User: The target is an adenine-specific DNA methylase: MRIERIWAMPNKWTFTIKPISDLLNEEINGGVWCDPFAGENSPADVTNDLNEKRKADFHMDALKFLKTLETESFDGVLFDPPYSITQAKQCYEGYGMELLEIKPTMMNYWSGCKNEIARILKTNGKVICFGWSSMGLGKNRGFEMTRILLVPHGGSKNDTICTVEIKKG

The starting binder is a nanobody, numbered sequentially along the chain: EVKLVESGGGLVQPGGSLRLSCAASGFDDVIFLMGWYRQTPGKQRDLVADIISDSLENYGDSVKGRFTISRDNTKNTVYLQMNSLKPEDTAVYYCAALELGESMDVYWGQGTQVTVSS

A model of the two together, with the target as the first chain:
Amino acid sequence: MRIERIWAMPNKWTFTIKPISDLLNEEINGGVWCDPFAGENSPADVTNDLNEKRKADFHMDALKFLKTLETESFDGVLFDPPYSITQAKQCYEGYGMELLEIKPTMMNYWSGCKNEIARILKTNGKVICFGWSSMGLGKNRGFEMTRILLVPHGGSKNDTICTVEIKKG
Amino acid sequence: EVKLVESGGGLVQPGGSLRLSCAASGFDDVIFLMGWYRQTPGKQRDLVADIISDSLENYGDSVKGRFTISRDNTKNTVYLQMNSLKPEDTAVYYCAALELGESMDVYWGQGTQVTVSS
Repeated sequence: MRIERIWAMPNKWTFTIKPISDLLNEEINGGVWCDPFAGENSPADVTNDLNEKRKADFHMDALKFLKTLETESFDGVLFDPPYSITQAKQCYEGYGMELLEIKPTMMNYWSGCKNEIARILKTNGKVICFGWSSMGLGKNRGFEMTRILLVPHGGSKNDTICTVEIKKG
Repeated sequence: EVKLVESGGGLVQPGGSLRLSCAASGFDDVIFLMGWYRQTPGKQRDLVADIISDSLENYGDSVKGRFTISRDNTKNTVYLQMNSLKPEDTAVYYCAALELGESMDVYWGQGTQVTVSS
């Protein structure tokens, strides 16, 4: 397992942060890649973002988009959803009961996305997950973690955590 | 200014039906989730139903099979079809929406009363 910690300034465009873009260049070394939450700067070949104003190939709900894709058809997936569970927990404590009622729905949604990502990846395909508390897809979905990149931003900003996992056959 | 306007509440007899509507306006970003939550006096709000996009539905255990949530994304409006109503369904029903921008922001409506009584 490769573990690194590299300081960088925060940026709302995750894929433009220097140590993250370097990781992407190293790990995306061929094949067909998918990004269901692409934003503006995704290096993936097949991109989806619900916001029609953003540059993406598709503008669908991410879970519905993933379900349209063929089983074992991708060499890699980038998974950068808007919030991790830890980020939702912090908002939850700030908003009291409102987030508690919504949290199970969001957890089920993220889990559904991860299940579909596991399905569409080829054996030995990669998933790269992003978030300040990234947990990846996990061993229960048949993945082995090979790389962790911690990007501290300084001050009161949360660190960005990037994980690389490989689907085991 | 973000607004959620609920309608469709009222008084109904046990076994009856009601249809709630909630129209959302004033959002700058995509509305990711809309839903219905209910509260009786002195108790916390409970999930009734919520929906992501136009088809990913979740229901509280006590309303499964009786209530149906749906959403019209062109109008940013969520609906709750309530069938086979019971006295236990009596509550204030709140619409909620989750705006997905740079952060997740949750908004609540003012509530609409549903009363199930003989």

All structures and binding outcomes here are computed, not measured.

The first design changes the binder's F to Y at position 32, S to K at 53 and E to M at 102, one in each CDR loop. The start has no reliable pose, so its contacts are unknown. Which way does predicted affinity move?

Reply: Downward; affinity likely drops. This design has no dependable pose either, so contacts cannot explain why. The start remains the reference, meaning the best design so far, on which each new one is built.

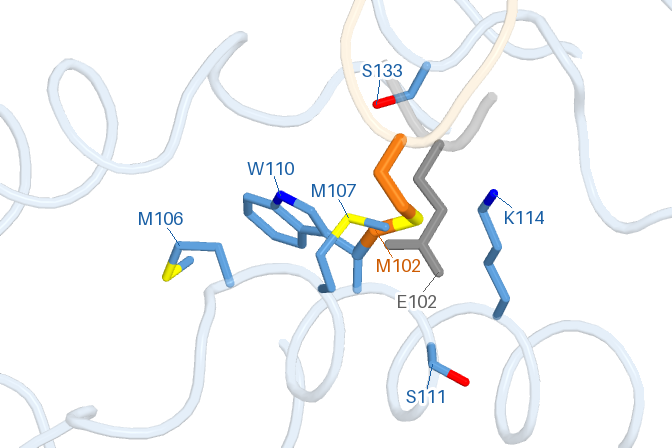
E to M at 102 near target M106, W110 and K114, with the old binder laid onto the new pose (old side chain gray, new orange, target blue). Dashes in these pictures mark polar contacts in a single prediction; the text goes by what most predictions agree on, which may be fewer bonds.

User: Does S to G at position 53 alone, in CDR2, undermine the reference?

Reply: Yes, predicted binding is weaker. The binder's placement is still uncertain, which leaves the cause open.

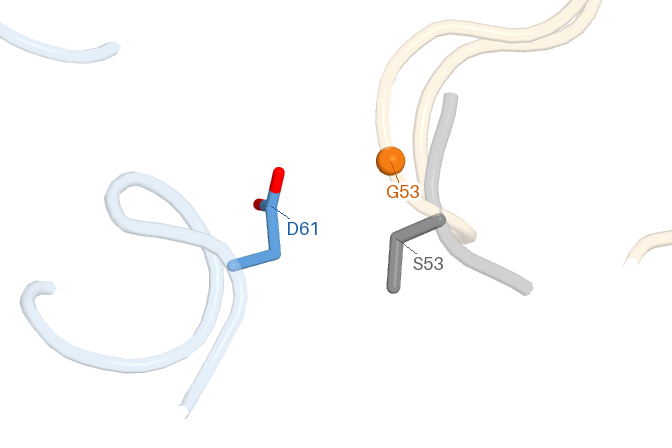
S to G at 53, with target D61.

User: Take L to Y at position 56 and E to T at 57 in CDR2, with S to P at 103 in CDR3, all without known contacts. Better, worse or a tie?

Reply: Better, as predicted, and this becomes the reference. A credible pose appears, with binder Y56 lying against target L63, T105, N108 and Y109 and hydrogen bonding to the backbone of N108 and Y109. Binder P103 meets target S84, while T57 has no lasting contact. The tyrosine plausibly anchors CDR2, though its share of the gain is not isolated.

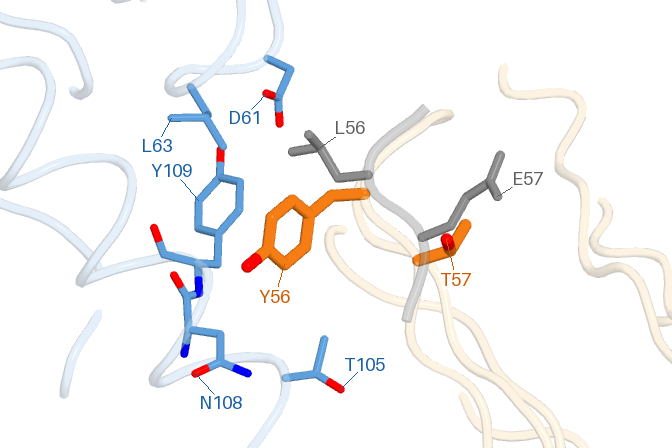
L to Y at 56 and E to T at 57, with target L63, T105, N108 and Y109.

User: Binder D105 in CDR3 has no steady partner on the target. Is binding predicted to tighten with D to G at position 105?

Reply: No; it is expected to be far weaker, and the pose becomes uncertain. Direct contacts do not explain this, but glycine may make the loop too flexible.

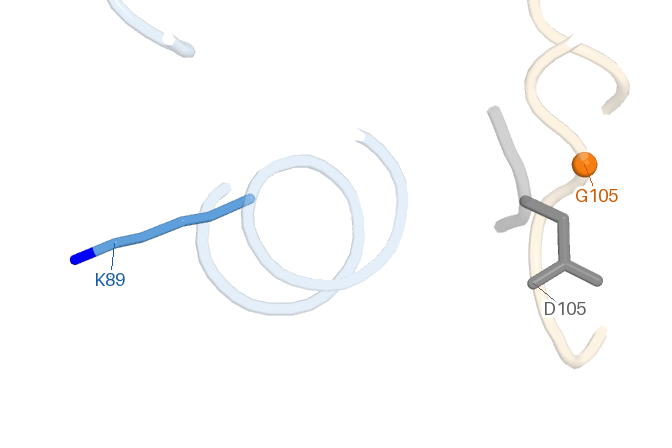
D to G at 105, with target K89.

User: Binder D29 hydrogen bonds to target N51 and forms a salt bridge with R54. Binder I52 rests on target T105 and Y109, and binder L100 on P82. Where does affinity go with D to G at position 29, I to V at 52 and L to T at 100?

Reply: It likely falls steeply, and no reliable pose remains. Removing a charge and shrinking hydrophobic side chains could each cost something, but the effects cannot be separated.

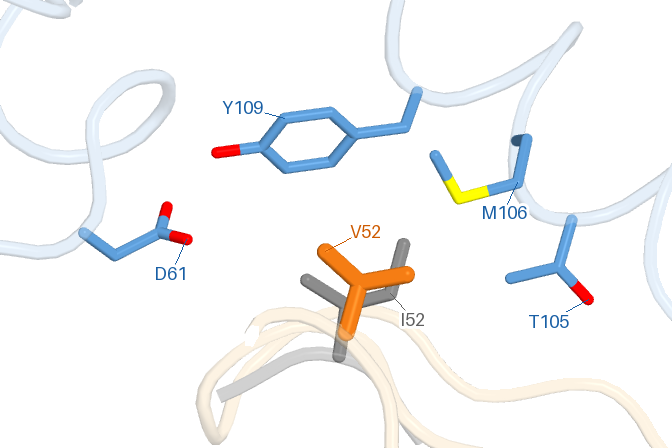
I to V at 52, with target T105, M106 and Y109.

User: Binder Y56 touches target L63, T105, N108 and Y109, with hydrogen bonds to the backbone. Does Y to F at position 56 undercut the reference?

Reply: Yes, modelled binding weakens. The ring still meets target L63, N108 and Y109, but the hydrogen bonds go. The pose shifts, parting binder F32 from target M106 and breaking binder S53's bond to D61. Phenylalanine lacks only the hydroxyl, so that group probably helps position CDR2.

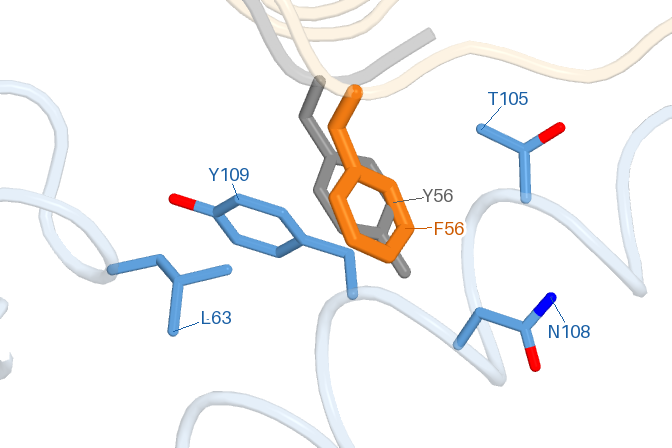
Y to F at 56, with target L63, T105, N108 and Y109.

User: Binder S53 touches and hydrogen bonds to target D61, while E99 in CDR3 has no stable contact. How would you tag S to G at position 53 with E to P at 99: better, worse or tie?

Reply: Better in the prediction, so both changes carry forward. Binder G53 only grazes D61, but the pose shifts and P99's backbone hydrogen bonds to target Y83. Binder F32 and L98 also reach Y83, although M104 leaves target P82 and binder D54 nears the like-charged D61. Proline may stiffen CDR3 in a useful shape. The glycine alone fares worse in the starting binder, but that different background cannot settle the credit.

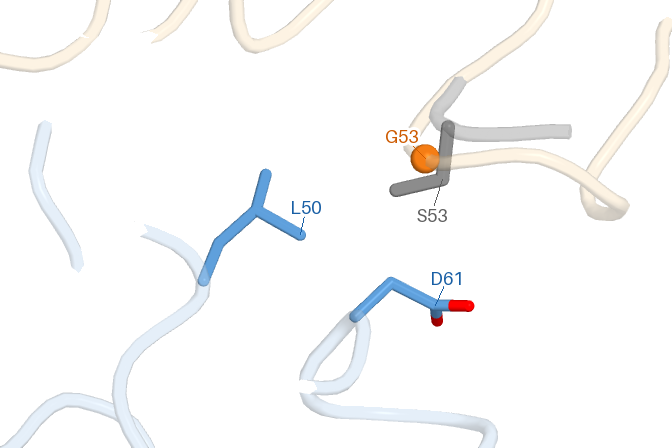
S to G at 53, with target L50 and D61.

User: Binder P103 now only brushes target Q87. Is P to S at position 103 expected to bind more tightly?

Reply: Yes, tighter binding is predicted, and the reference takes back the starting serine. S103 lightly touches target Y83, I85 and T86, while binder F32, E102 and M104 lose contact with target W110, Q87 and A88, respectively. These contacts do not explain the gain; perhaps serine lets the loop settle with less strain.

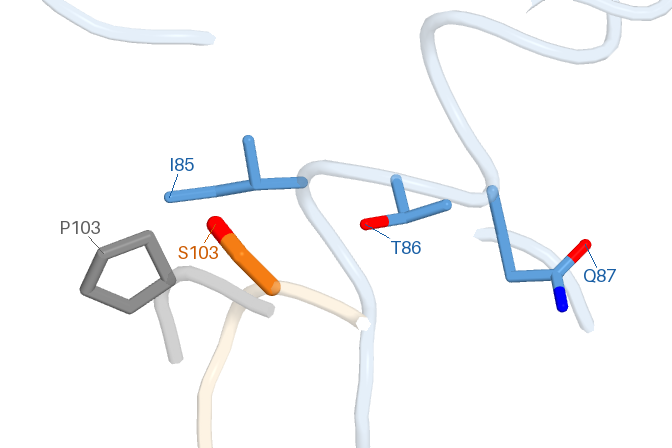
P to S at 103, with target I85, T86 and Q87.

User: Binder G101 in CDR3 shares a backbone-to-backbone hydrogen bond with target Y83. Which way does G to N at position 101 shift affinity?

Reply: Sharply downward, by prediction. N101 hardly touches Y83, and the bond is gone. The pairing may need a backbone shape or close approach that glycine allows most easily.

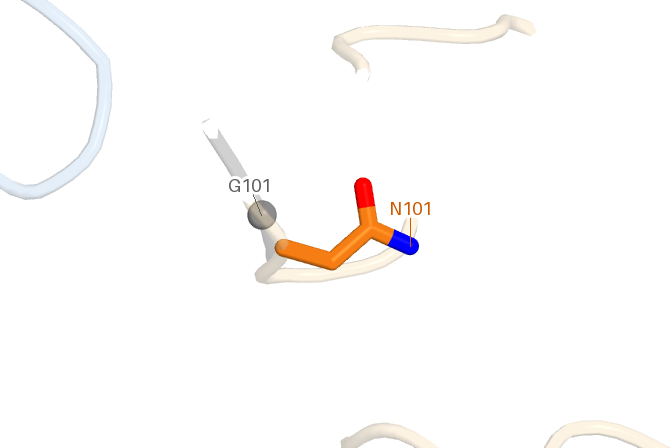
G to N at 101, with no target residue near enough to draw.

User: Binder D50 in CDR2 sits against target T105 and hydrogen bonds to it. Does D to P at position 50 undermine the reference?

Reply: Yes, predicted binding suffers greatly. P50 still touches T105, without the bond. In a shifted pose, binder Y37 loses target E101 and I102, binder F32 trades M106 for P82 and W110, and binder D29 gains a salt bridge to R54. Proline's side chain cannot hydrogen bond, and it may also distort the strand.

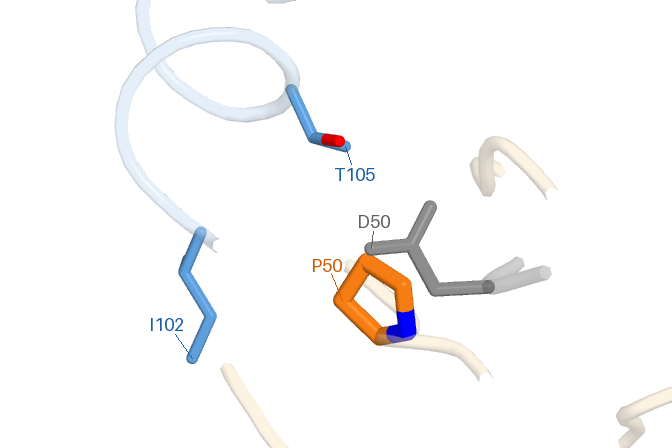
D to P at 50, with target I102 and T105.

User: In this reference, binder Y56 contacts target L63, T105 and Y109 and bonds to Y109's backbone. Is Y to Q at position 56 better, worse or tied?

Reply: Far worse in the prediction, with no trustworthy pose. Glutamine can donate a hydrogen bond, but probably cannot replace the ring's broad packing surface.

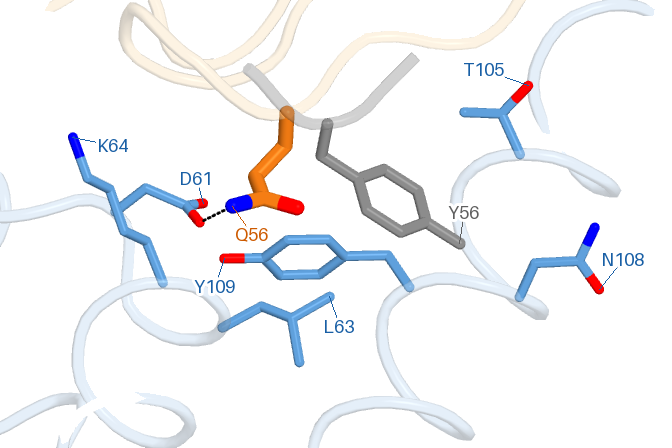
Y to Q at 56, with target L63, T105, N108 and Y109.

User: Binder N58 in CDR2 touches and hydrogen bonds to target T105, and binder L100 leans on P82. Does N to F at position 58 with L to K at 100 tighten modelled binding?

Reply: No; it is predicted to be much weaker, and the binder cannot be placed reliably. Phenylalanine removes a polar partner and lysine brings charge to a nonpolar contact, so either could be responsible.

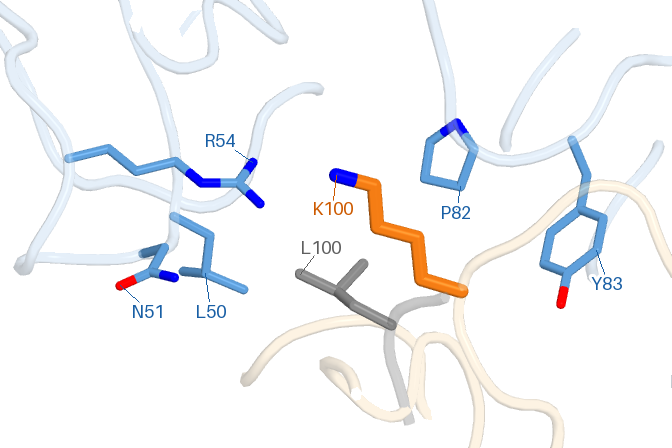
L to K at 100, with target R54, P82 and Y83.

User: Binder L33 in CDR1 lies against target I102 and T105. Binder Y56 meets L63, T105 and Y109, and G101 pairs with target Y83. What happens to affinity with L to Q at position 33, Y to K at 56 and G to K at 101?

Reply: It likely drops a long way, and no clear pose emerges. That fits the other losses at 56 and 101, though no single change can be blamed.

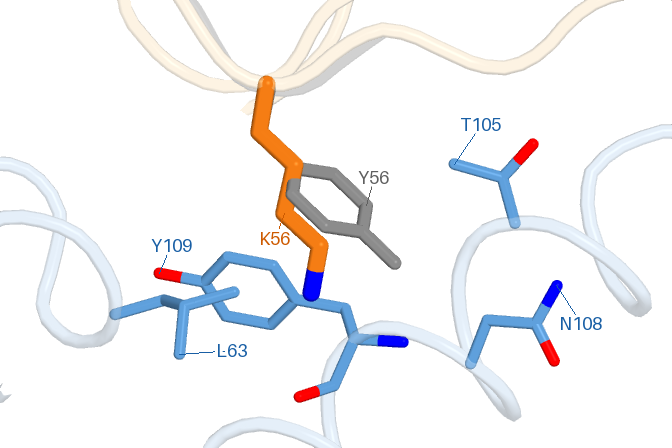
Y to K at 56 near target L63, T105 and Y109, with the variant laid onto the earlier design's pose.

User: Does N to D at position 58, where the binder touches and hydrogen bonds to target T105, set the reference back?

Reply: Yes, by a large predicted margin. Yet D58 keeps both interactions, binder F32 gains target W110, and binder D54 is no longer close to D61, so the contacts offer no explanation. One possibility is the cost of partly burying another negative charge at T105, which binder D50 already contacts.

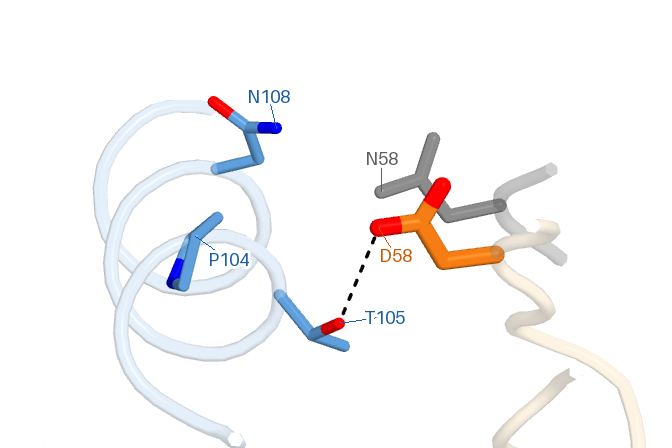
N to D at 58, with target P104, T105 and N108.

User: In CDR3, L98 presses on target Y83 and M106, and S103 skims Y83, I85 and T86. Is L to I at position 98 with S to R at 103 better, worse or level?

Reply: Worse, as modelled. Binder I98 keeps Y83 but swaps M106 for I102, and R103 just grazes Y83 and Q87. Framework residues R45 and W108 lose target E101, which now lies near the binder's like-charged D46. Those costs may outweigh binder D29's new salt bridge to R54 and F32's contact with W110, though neither change is isolated.

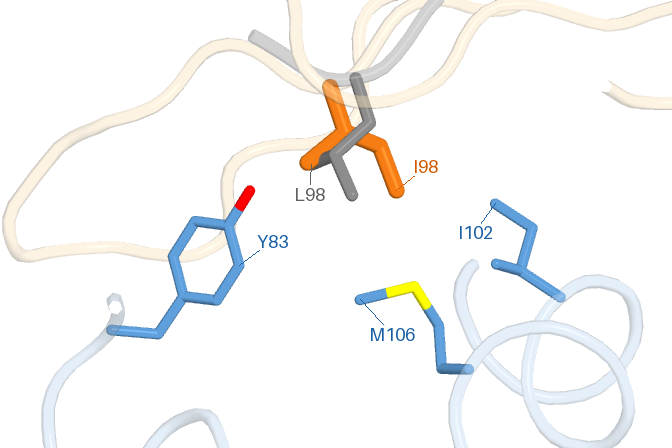
L to I at 98, with target Y83, I102 and M106.

User: Binder F32 in CDR1 sits among target Y83, M106 and Y109. Should F to R at position 32 give tighter predicted binding?

Reply: No; computed binding is far weaker, with no settled pose. This aromatic and hydrophobic patch probably accommodates a charged side chain poorly.

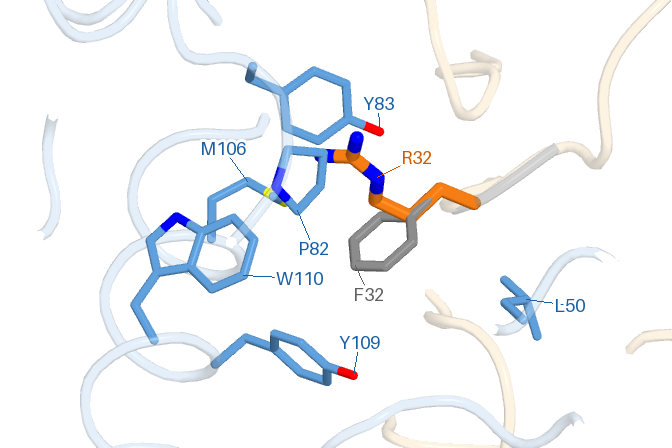
F to R at 32 near target Y83, M106 and Y109, with the variant laid onto the earlier design's pose.

User: Binder V30 in CDR1 contacts target L50 and N51, while Y56 meets target L63, T105 and Y109. In which direction do V to Y at position 30 and Y to W at 56 move affinity?

Reply: Downward, likely by a lot. Binder Y30 keeps only L50. W56 retains the packing and adds target N108, but loses the hydrogen bond to Y109. Binder N58 stops packing against T105, while M104 gains Q87. The larger rings may fit poorly, and the missing bond echoes phenylalanine at 56, but either change could dominate.

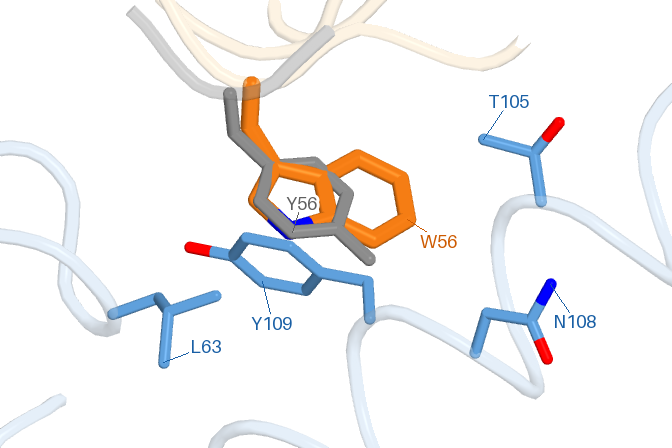
Y to W at 56, with target L63, T105, N108 and Y109.

User: Binder T57 has no persistent contact, while E102 pairs its backbone with target S84 and I85 and rests against I85. Does T to E at position 57 with E to G at 102 undermine the reference?

Reply: Yes, the predicted loss is large. E57 still finds no partner, and G102 only brushes target Y83 and Q87, although binder F32 gains W110. Glycine may be too flexible to hold the backbone pairing, but a cost from E57 cannot be excluded.

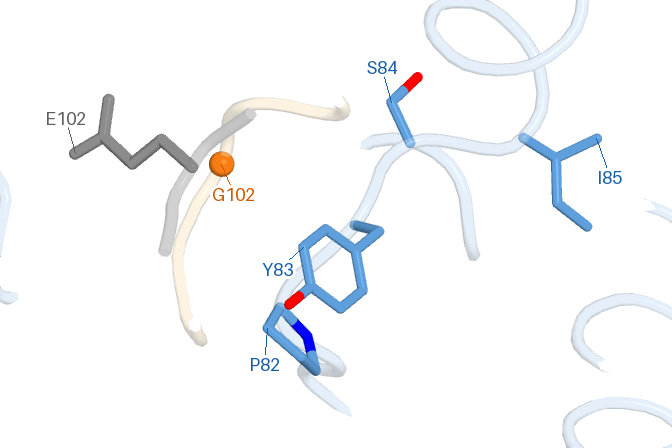
E to G at 102, with target Y83, S84 and I85.

User: Which design ranks best overall, and what does this target want from a binder?

Reply: The best, predicted to bind far better than the start, is: EVKLVESGGGLVQPGGSLRLSCAASGFDDVIFLMGWYRQTPGKQRDLVADIIGDSYTNYGDSVKGRFTISRDNTKNTVYLQMNSLKPEDTAVYYCAALPLGESMDVYWGQGTQVTVSS

It carries S to G at position 53, L to Y at 56, E to T at 57 and E to P at 99, and its interface is modelled with confidence.

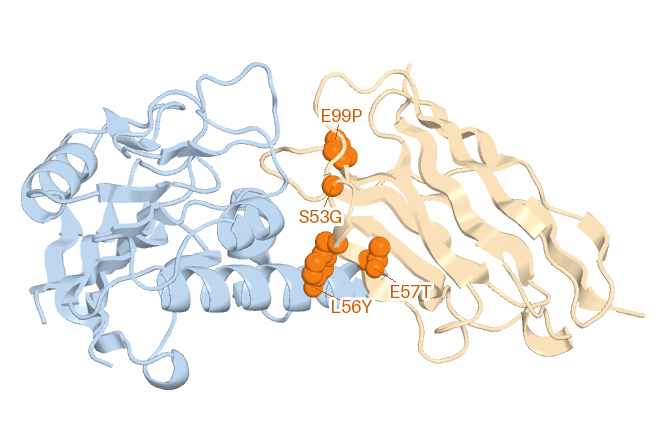
The whole final complex, target pale blue and binder pale orange, with side chains that differ from the start as orange spheres.

The predictions favor hydrophobic cover for target Y83 and the helical residues I102, T105, M106 and Y109, supplied by binder F32, L33, I52 and L98. At binder position 56 they favor tyrosine, apparently for both its ring and its hydroxyl. Target T105 also takes hydrogen bonds from binder D50 and N58, with the neutral amide preferred over aspartate at 58.

Along target residues 82 to 86, backbone shape seems central. Binder P99, G101, E102 and M104 make backbone hydrogen bonds there, binder L100 covers P82, and serine is preferred to proline at 103. Framework Y37, R45 and W108 add contacts with target E101.

The predictions argue against new charges at binder positions 32 and 58, proline at 50, and replacing Y56 or G101. They also disfavor glycine in place of binder D105, even though that residue has no steady contact when it is changed.